A binder for this site has to cover exposed aromatic and aliphatic side chains while accommodating the charged and polar groups scattered among them, on a surface made of strands, loops and helices. The target is an arginyl tRNA synthetase N-terminal domain-containing protein from Flavobacteriaceae.

Here is the target sequence: MRNLQEILKQHTQKAVEQLFSVQLENIELQQTKKEFEGDITIVIFPMLRQIKGNPEQIGQQIGTFLQENVKEVESFNVIKGFLNFSNFGFLLH

We start from a 64-residue minibinder with three helices: PNPEKMSKKELRKEIFKLMEKQVEKQFGEEEDEEKRKELKKKIKEILDEMTDKKDLISLYKEMQ

Every structure and binding effect described here is computed, and nothing has been measured. Edits are always to the binder, and each variant is built from and compared with the best design so far, which we call the reference.

We begin with Q26->N, S58->T, E62->Y and M63->Q. Binder Q26 hydrogen-bonds to target T41 and N84, S58 and E62 both hydrogen-bond to target N54, and M63 rests against target K80. The combination is expected to reduce affinity. The variant cannot be placed reliably on the target, so its contacts are unknown. A shorter amide at 26 might fall short of its partners, but any of the edits could be responsible.

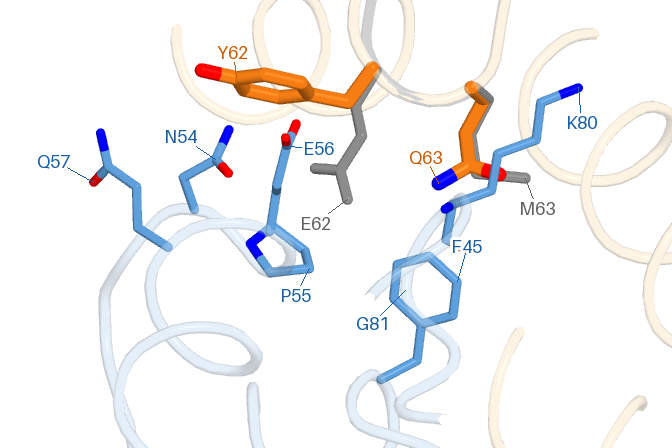
E62->Y and M63->Q are overlaid on the reference pose near target N54, E56 and K80, with old side chains gray, new ones orange and target residues blue. Only one of the repeated predictions is pictured each time, with dashes for its possible hydrogen bonds; some don't hold up in repeat predictions, and the text doesn't count them.

Next comes I46->V, which takes one carbon from a second-helix residue lying against target F45, P46 and R49. Predicted affinity is essentially unchanged, and the starting design remains the reference. Valine touches target F45 and L48, so this patch seems to accept either branched side chain.

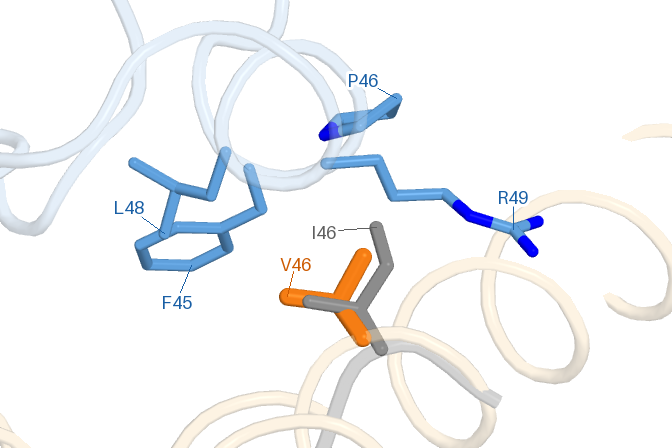
I46->V is shown with target F45, P46, L48 and R49.

Now consider Q22->Y, Q26->Y, F27->E and E62->R. Binder Q22, Q26 and F27 all touch target F82, with F27 also covering target Q30, T41 and V43, while binder E62 sits by target E56. The result is a large predicted loss, with no dependable binding geometry. Putting a carboxylate where a ring covered nonpolar surface is a plausible cause, though it is not tested alone.

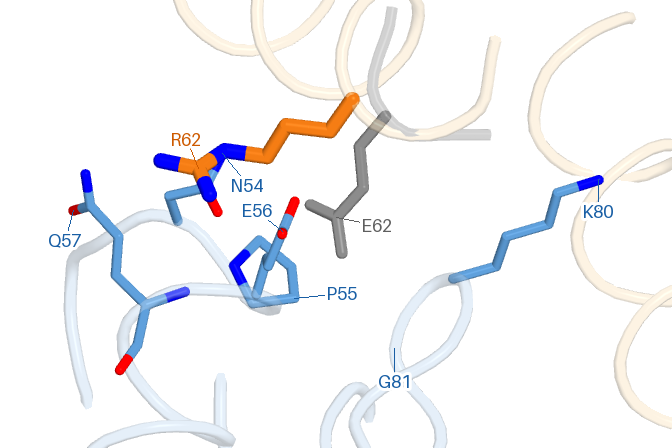
E62->R is overlaid on the reference pose near target N54, P55 and E56.

Another variant combines F27->N, E30->D, E45->D and E62->R. Binder F27 and E62 have the contacts just described, E30 grazes target K33, and E45 forms a salt bridge with target R49. This one underperforms badly in silico, and its placement is again uncertain. Both this variant and the previous one make 27 polar and put arginine at 62, so we cannot separate those suspects.

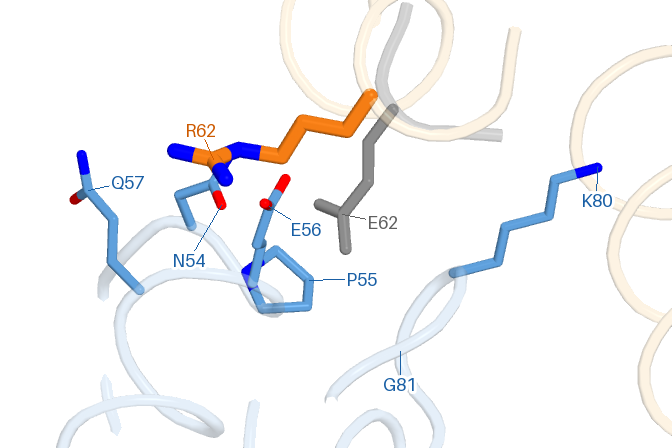
E62->R is laid onto the reference pose beside target N54, E56 and K80.

Take Q22->A, F27->L and I46->V together. Binder Q22 lies against target K80 and F82, F27 reaches from the loop after the first helix onto the target's strands, and I46 meets target F45, P46 and R49. The modelled interface improves, and this becomes the reference. A22 still touches target F82, L27 covers target Q30, T41 and F82, and V46 meets target P46, L48 and R49. Binder Q26 gives up its bonds to target T41 and N84, while the backbones of binder E24 and Q26 now bond to target K33. Smaller side chains may let the first helix settle differently, although no single edit can take the credit.

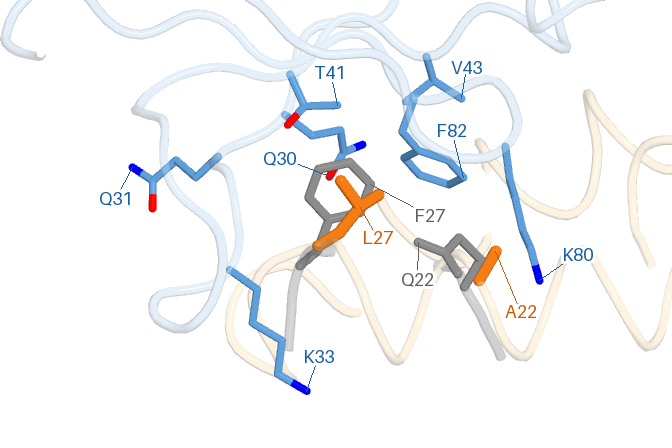
F27->L and Q22->A are shown with target Q30, T41, K80 and F82.

From there we try Q26->W, G28->H and L39->H. Binder Q26 now lies among target F36, I79 and F82, G28 shares a backbone hydrogen bond with target Q31, and L39 contacts target E28 and V43. These edits are expected to hurt severely, and no trustworthy complex emerges. Crowding is a reasonable guess, since bulky rings replace both a glutamine and a loop glycine close to the target.

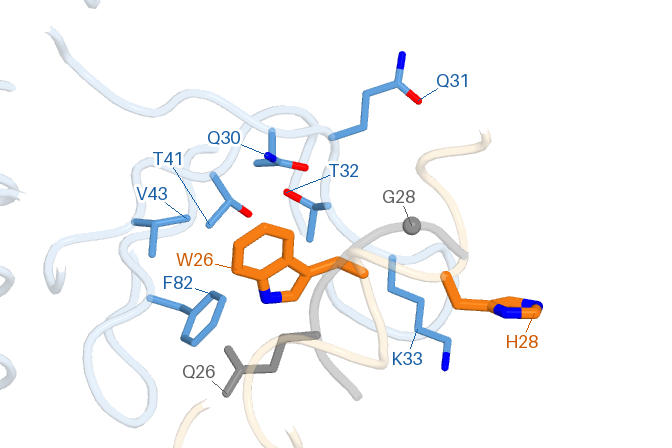
Q26->W and G28->H are overlaid on the reference pose near target Q31, K33 and F82.

What about Q26->I alone? Besides touching target F36, I79 and F82, the glutamine hydrogen-bonds to the backbone of I79. The edit is expected to enhance affinity, and we carry it forward. Isoleucine cannot make that side-chain bond, but it keeps the same nonpolar neighbours and the backbone bond to target K33, and binder L27 now reaches target V43. A hydrocarbon probably suits these surroundings because it is easier to take out of water than an amide.

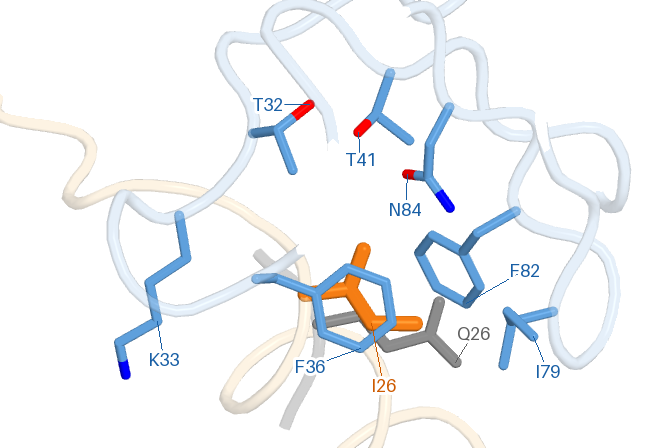
Q26->I is shown with target K33, F36, I79 and F82.

Next door, L27->G removes the side chain that covers target Q30, T41, V43 and F82. The modelled interface deteriorates sharply. Glycine only brushes the target, and binder V23 loses contact with target F82 as well. The likely cost is uncovered nonpolar surface, perhaps along with a floppier loop.

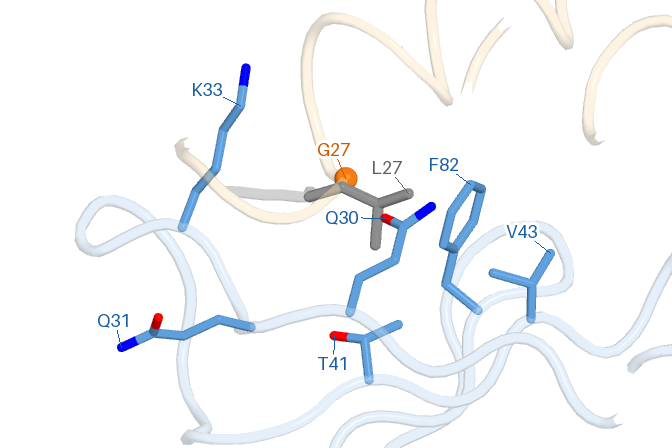
L27->G is shown with target Q30, T41, V43 and F82.

The following variant carries I26->Y, I43->M and V46->Q. Binder I26 sits among target F36, I79 and F82, I43 touches target F45, and V46 touches target F45, P46 and L48. We get a predicted loss. Tyrosine keeps the old contacts and adds target K80, methionine adds target P46, and glutamine meets target F45, L48 and R49. However, binder M19, L27 and L47 lose their respective contacts with target F82, V43 and F45, which suggests that the new side chains disturb the packing around them.

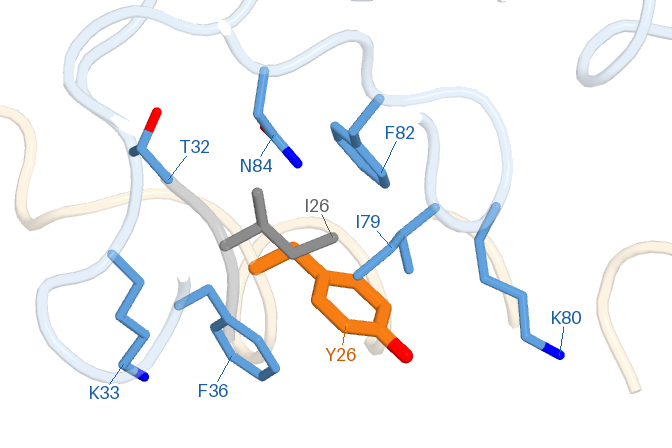
I26->Y is shown with target F36, I79, K80 and F82.

With L27->A, a methyl group replaces the leucine spanning target Q30, T41, V43 and F82. This is expected to reduce affinity greatly. Alanine retains only target Q30. Since it is less flexible than glycine and still fares poorly, missing nonpolar bulk is the simplest explanation for both results.

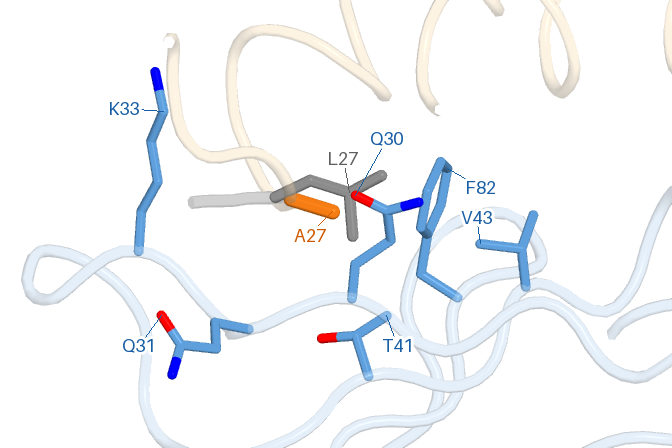
L27->A is shown with target Q30, T41, V43 and F82.

Now we make E29->G, E33->K, I43->M and E62->V. Binder E29 and E33 have no lasting partner on the target, and I43 touches target F45. In the third helix, E62 hydrogen-bonds to target N54 but lies near the like charge of target E56. The outcome is a predicted gain, and all four edits enter the reference. V62 rests against target P55, E56 and K80, M43 stays on target F45, and G29 skims target Q31. Binder D32 and K35 also gain hydrogen bonds along target L29 to Q31. Relief of charge repulsion and a loop reshaped by glycine are both plausible, but their shares are unknown.

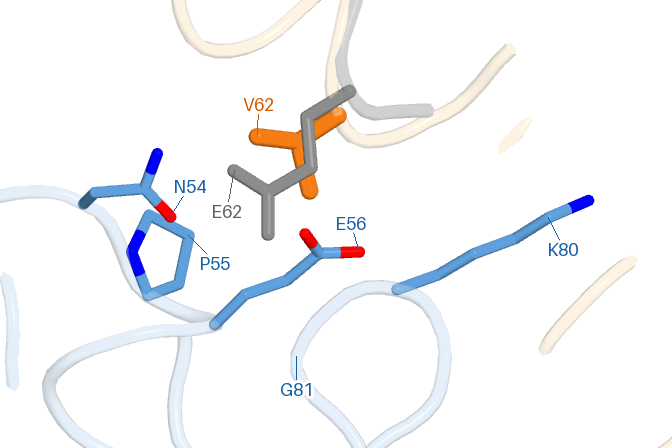
E62->V is shown with target N54, P55, E56 and K80.

We then try I26->F, L27->E and V46->K. In this reference, I26 contacts target F36 and F82, L27 contacts target Q30, T41 and F82, and V46 contacts target F45 and R49. The variant underperforms by a wide margin in silico, leaving no reliable structure to inspect. Charges next to the target's aromatic rings are probably costly, and the larger residue at 26 may add strain.

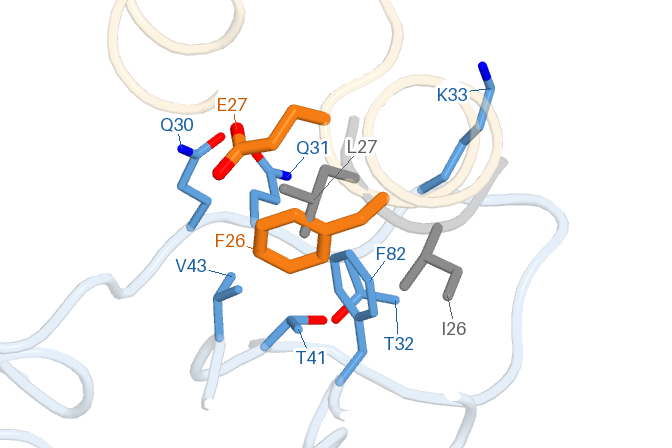
I26->F and L27->E are overlaid on the reference pose near target Q30, T41 and F82.

Consider A22->V, E24->A, K42->L and E45->L. Binder A22 touches target F82 and the E24 backbone bonds to target K33, while K42 and E45 form salt bridges with target E28 and R49, respectively. The predicted loss is large. V22 adds target K80 and A24 keeps the backbone bond, but L42 retains only target P46, and L45 makes no persistent contact. The missing salt bridges are a likely cause, although the loss of the backbone bond between binder G28 and target Q31 could also matter.

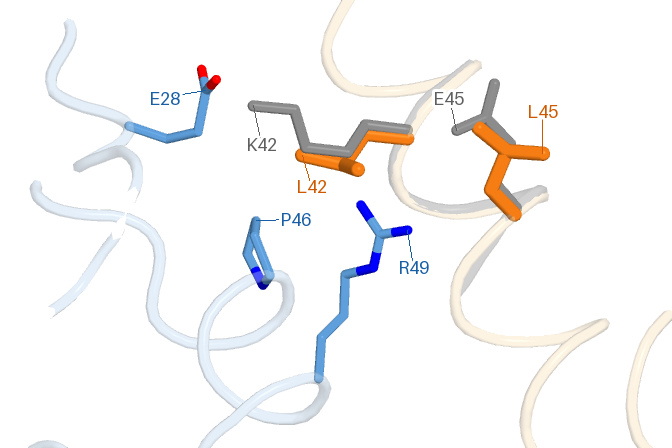
K42->L and E45->L are shown with target E28, P46 and R49.

Another set is E31->Y, L39->H, E45->Y and E49->L. Binder E31 lightly touches target Q31, L39 lies on target E28 and V43, and E45 and E49 both pair with target R49. Together the edits are expected to hurt a great deal, and the binding arrangement becomes uncertain. Depriving the arginine of both acidic partners could explain it, but so could histidine at 39, which also appeared in an earlier large loss.

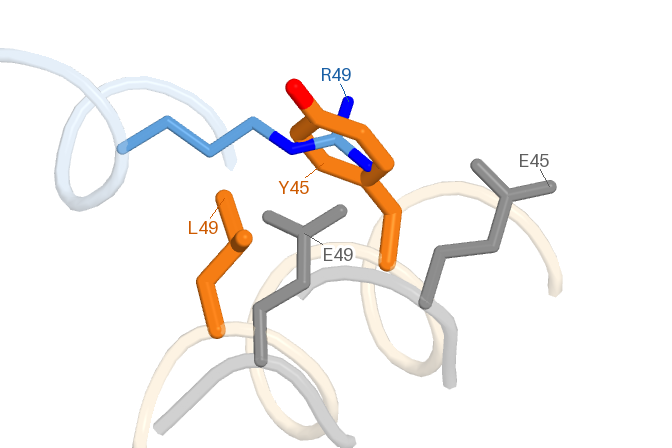
E45->Y and E49->L are overlaid on the reference pose beside target R49.

L27->I moves the branch point of the side chain lying on target Q30, T41 and F82. The modelled interface is about as good as before, so the reference keeps leucine. Isoleucine reaches the same target residues while nearby hydrogen bonds rearrange. Sufficient nonpolar bulk seems to matter more here than exact shape.

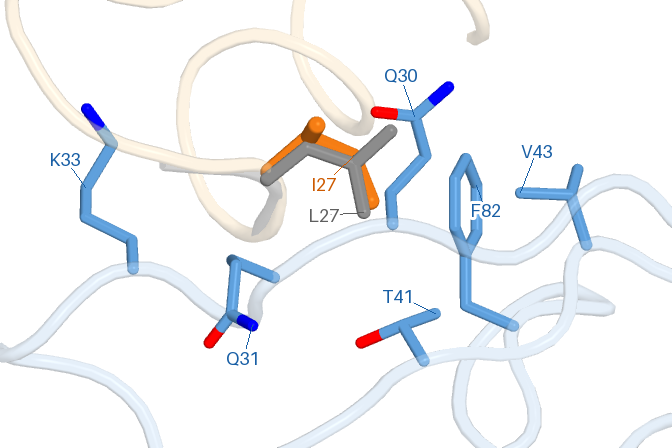
L27->I is shown with target Q30, T41 and F82.

In the second helix, L47->M alters a residue that leans on target F45. The edit is expected neither to help nor to hurt appreciably, and it is not kept. Methionine touches the same ring, presumably offering a similar nonpolar surface.

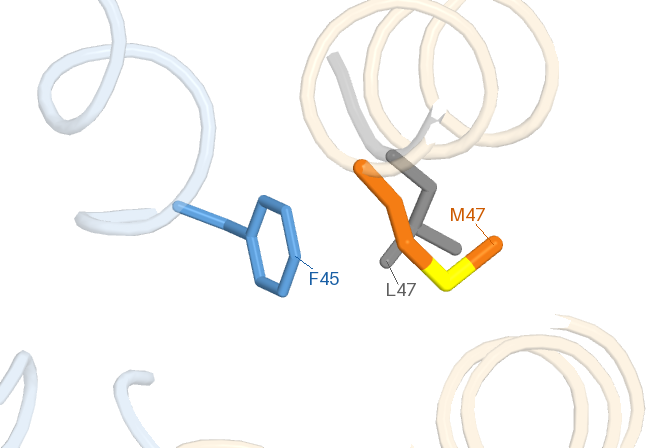
L47->M is shown with target F45.

Now take I26->Q, R36->K and V46->M. Binder I26 contacts target F36 and F82, R36 grazes target Q30, and V46 contacts target F45 and R49. In silico the variant is roughly level with the reference, which stays in place. Q26 keeps the backbone bond to target K33 and touches target F36, I79 and F82, K36 remains peripheral, and M46 adds target L48. Isoleucine was favored over glutamine earlier, so either that preference depends on context or something compensates here, perhaps M46 or a new salt bridge from binder E30 to target K33.

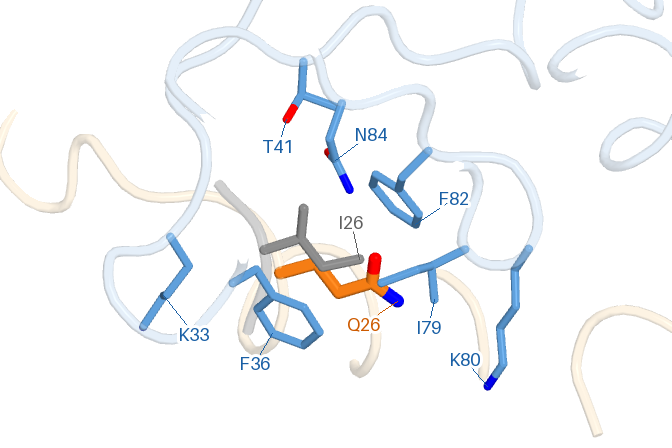
I26->Q is shown with target K33, F36, I79 and F82.

The best design overall therefore carries Q22->A, Q26->I, F27->L, E29->G, E33->K, I43->M, I46->V and E62->V. It far outperforms the starting design in silico, and its interface is predicted with confidence.

Here is its sequence: PNPEKMSKKELRKEIFKLMEKAVEKILGGEEDKEKRKELKKKMKEVLDEMTDKKDLISLYKVMQ

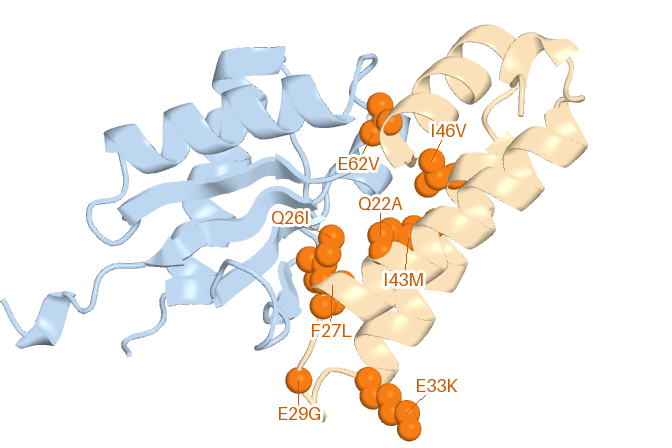
The whole final complex is shown with the target pale blue, the binder pale orange and side chains that differ from the start as orange spheres.

So what does this target want? The predictions favor nonpolar cover for two patches. Around target F82 and F36, the clearest requirement is a substantial hydrophobic residue at binder 27, with leucine and isoleucine about equal. Beside it, the best design has alanine at 22 and isoleucine at 26, though glutamine can serve at 26 in some settings. Around target F45, binder 19, 43, 46, 47 and 59 supply aliphatic or methionine side chains, with room for conservative swaps at 46 and 47.

At the edges, the evidence comes from combined edits and is less certain. The predictions favor backbone hydrogen bonds from binder 24, 26 and 28 to target K33 and Q31, lysine at 42 facing target E28, glutamates at 45 and 49 facing target R49, and a compact, uncharged residue at 62 near target E56. They argue against a tiny residue at 27 above all and, more tentatively, against polar residues there, aromatic rings at 26, histidine at 39 and trading the salt bridges for hydrophobic side chains.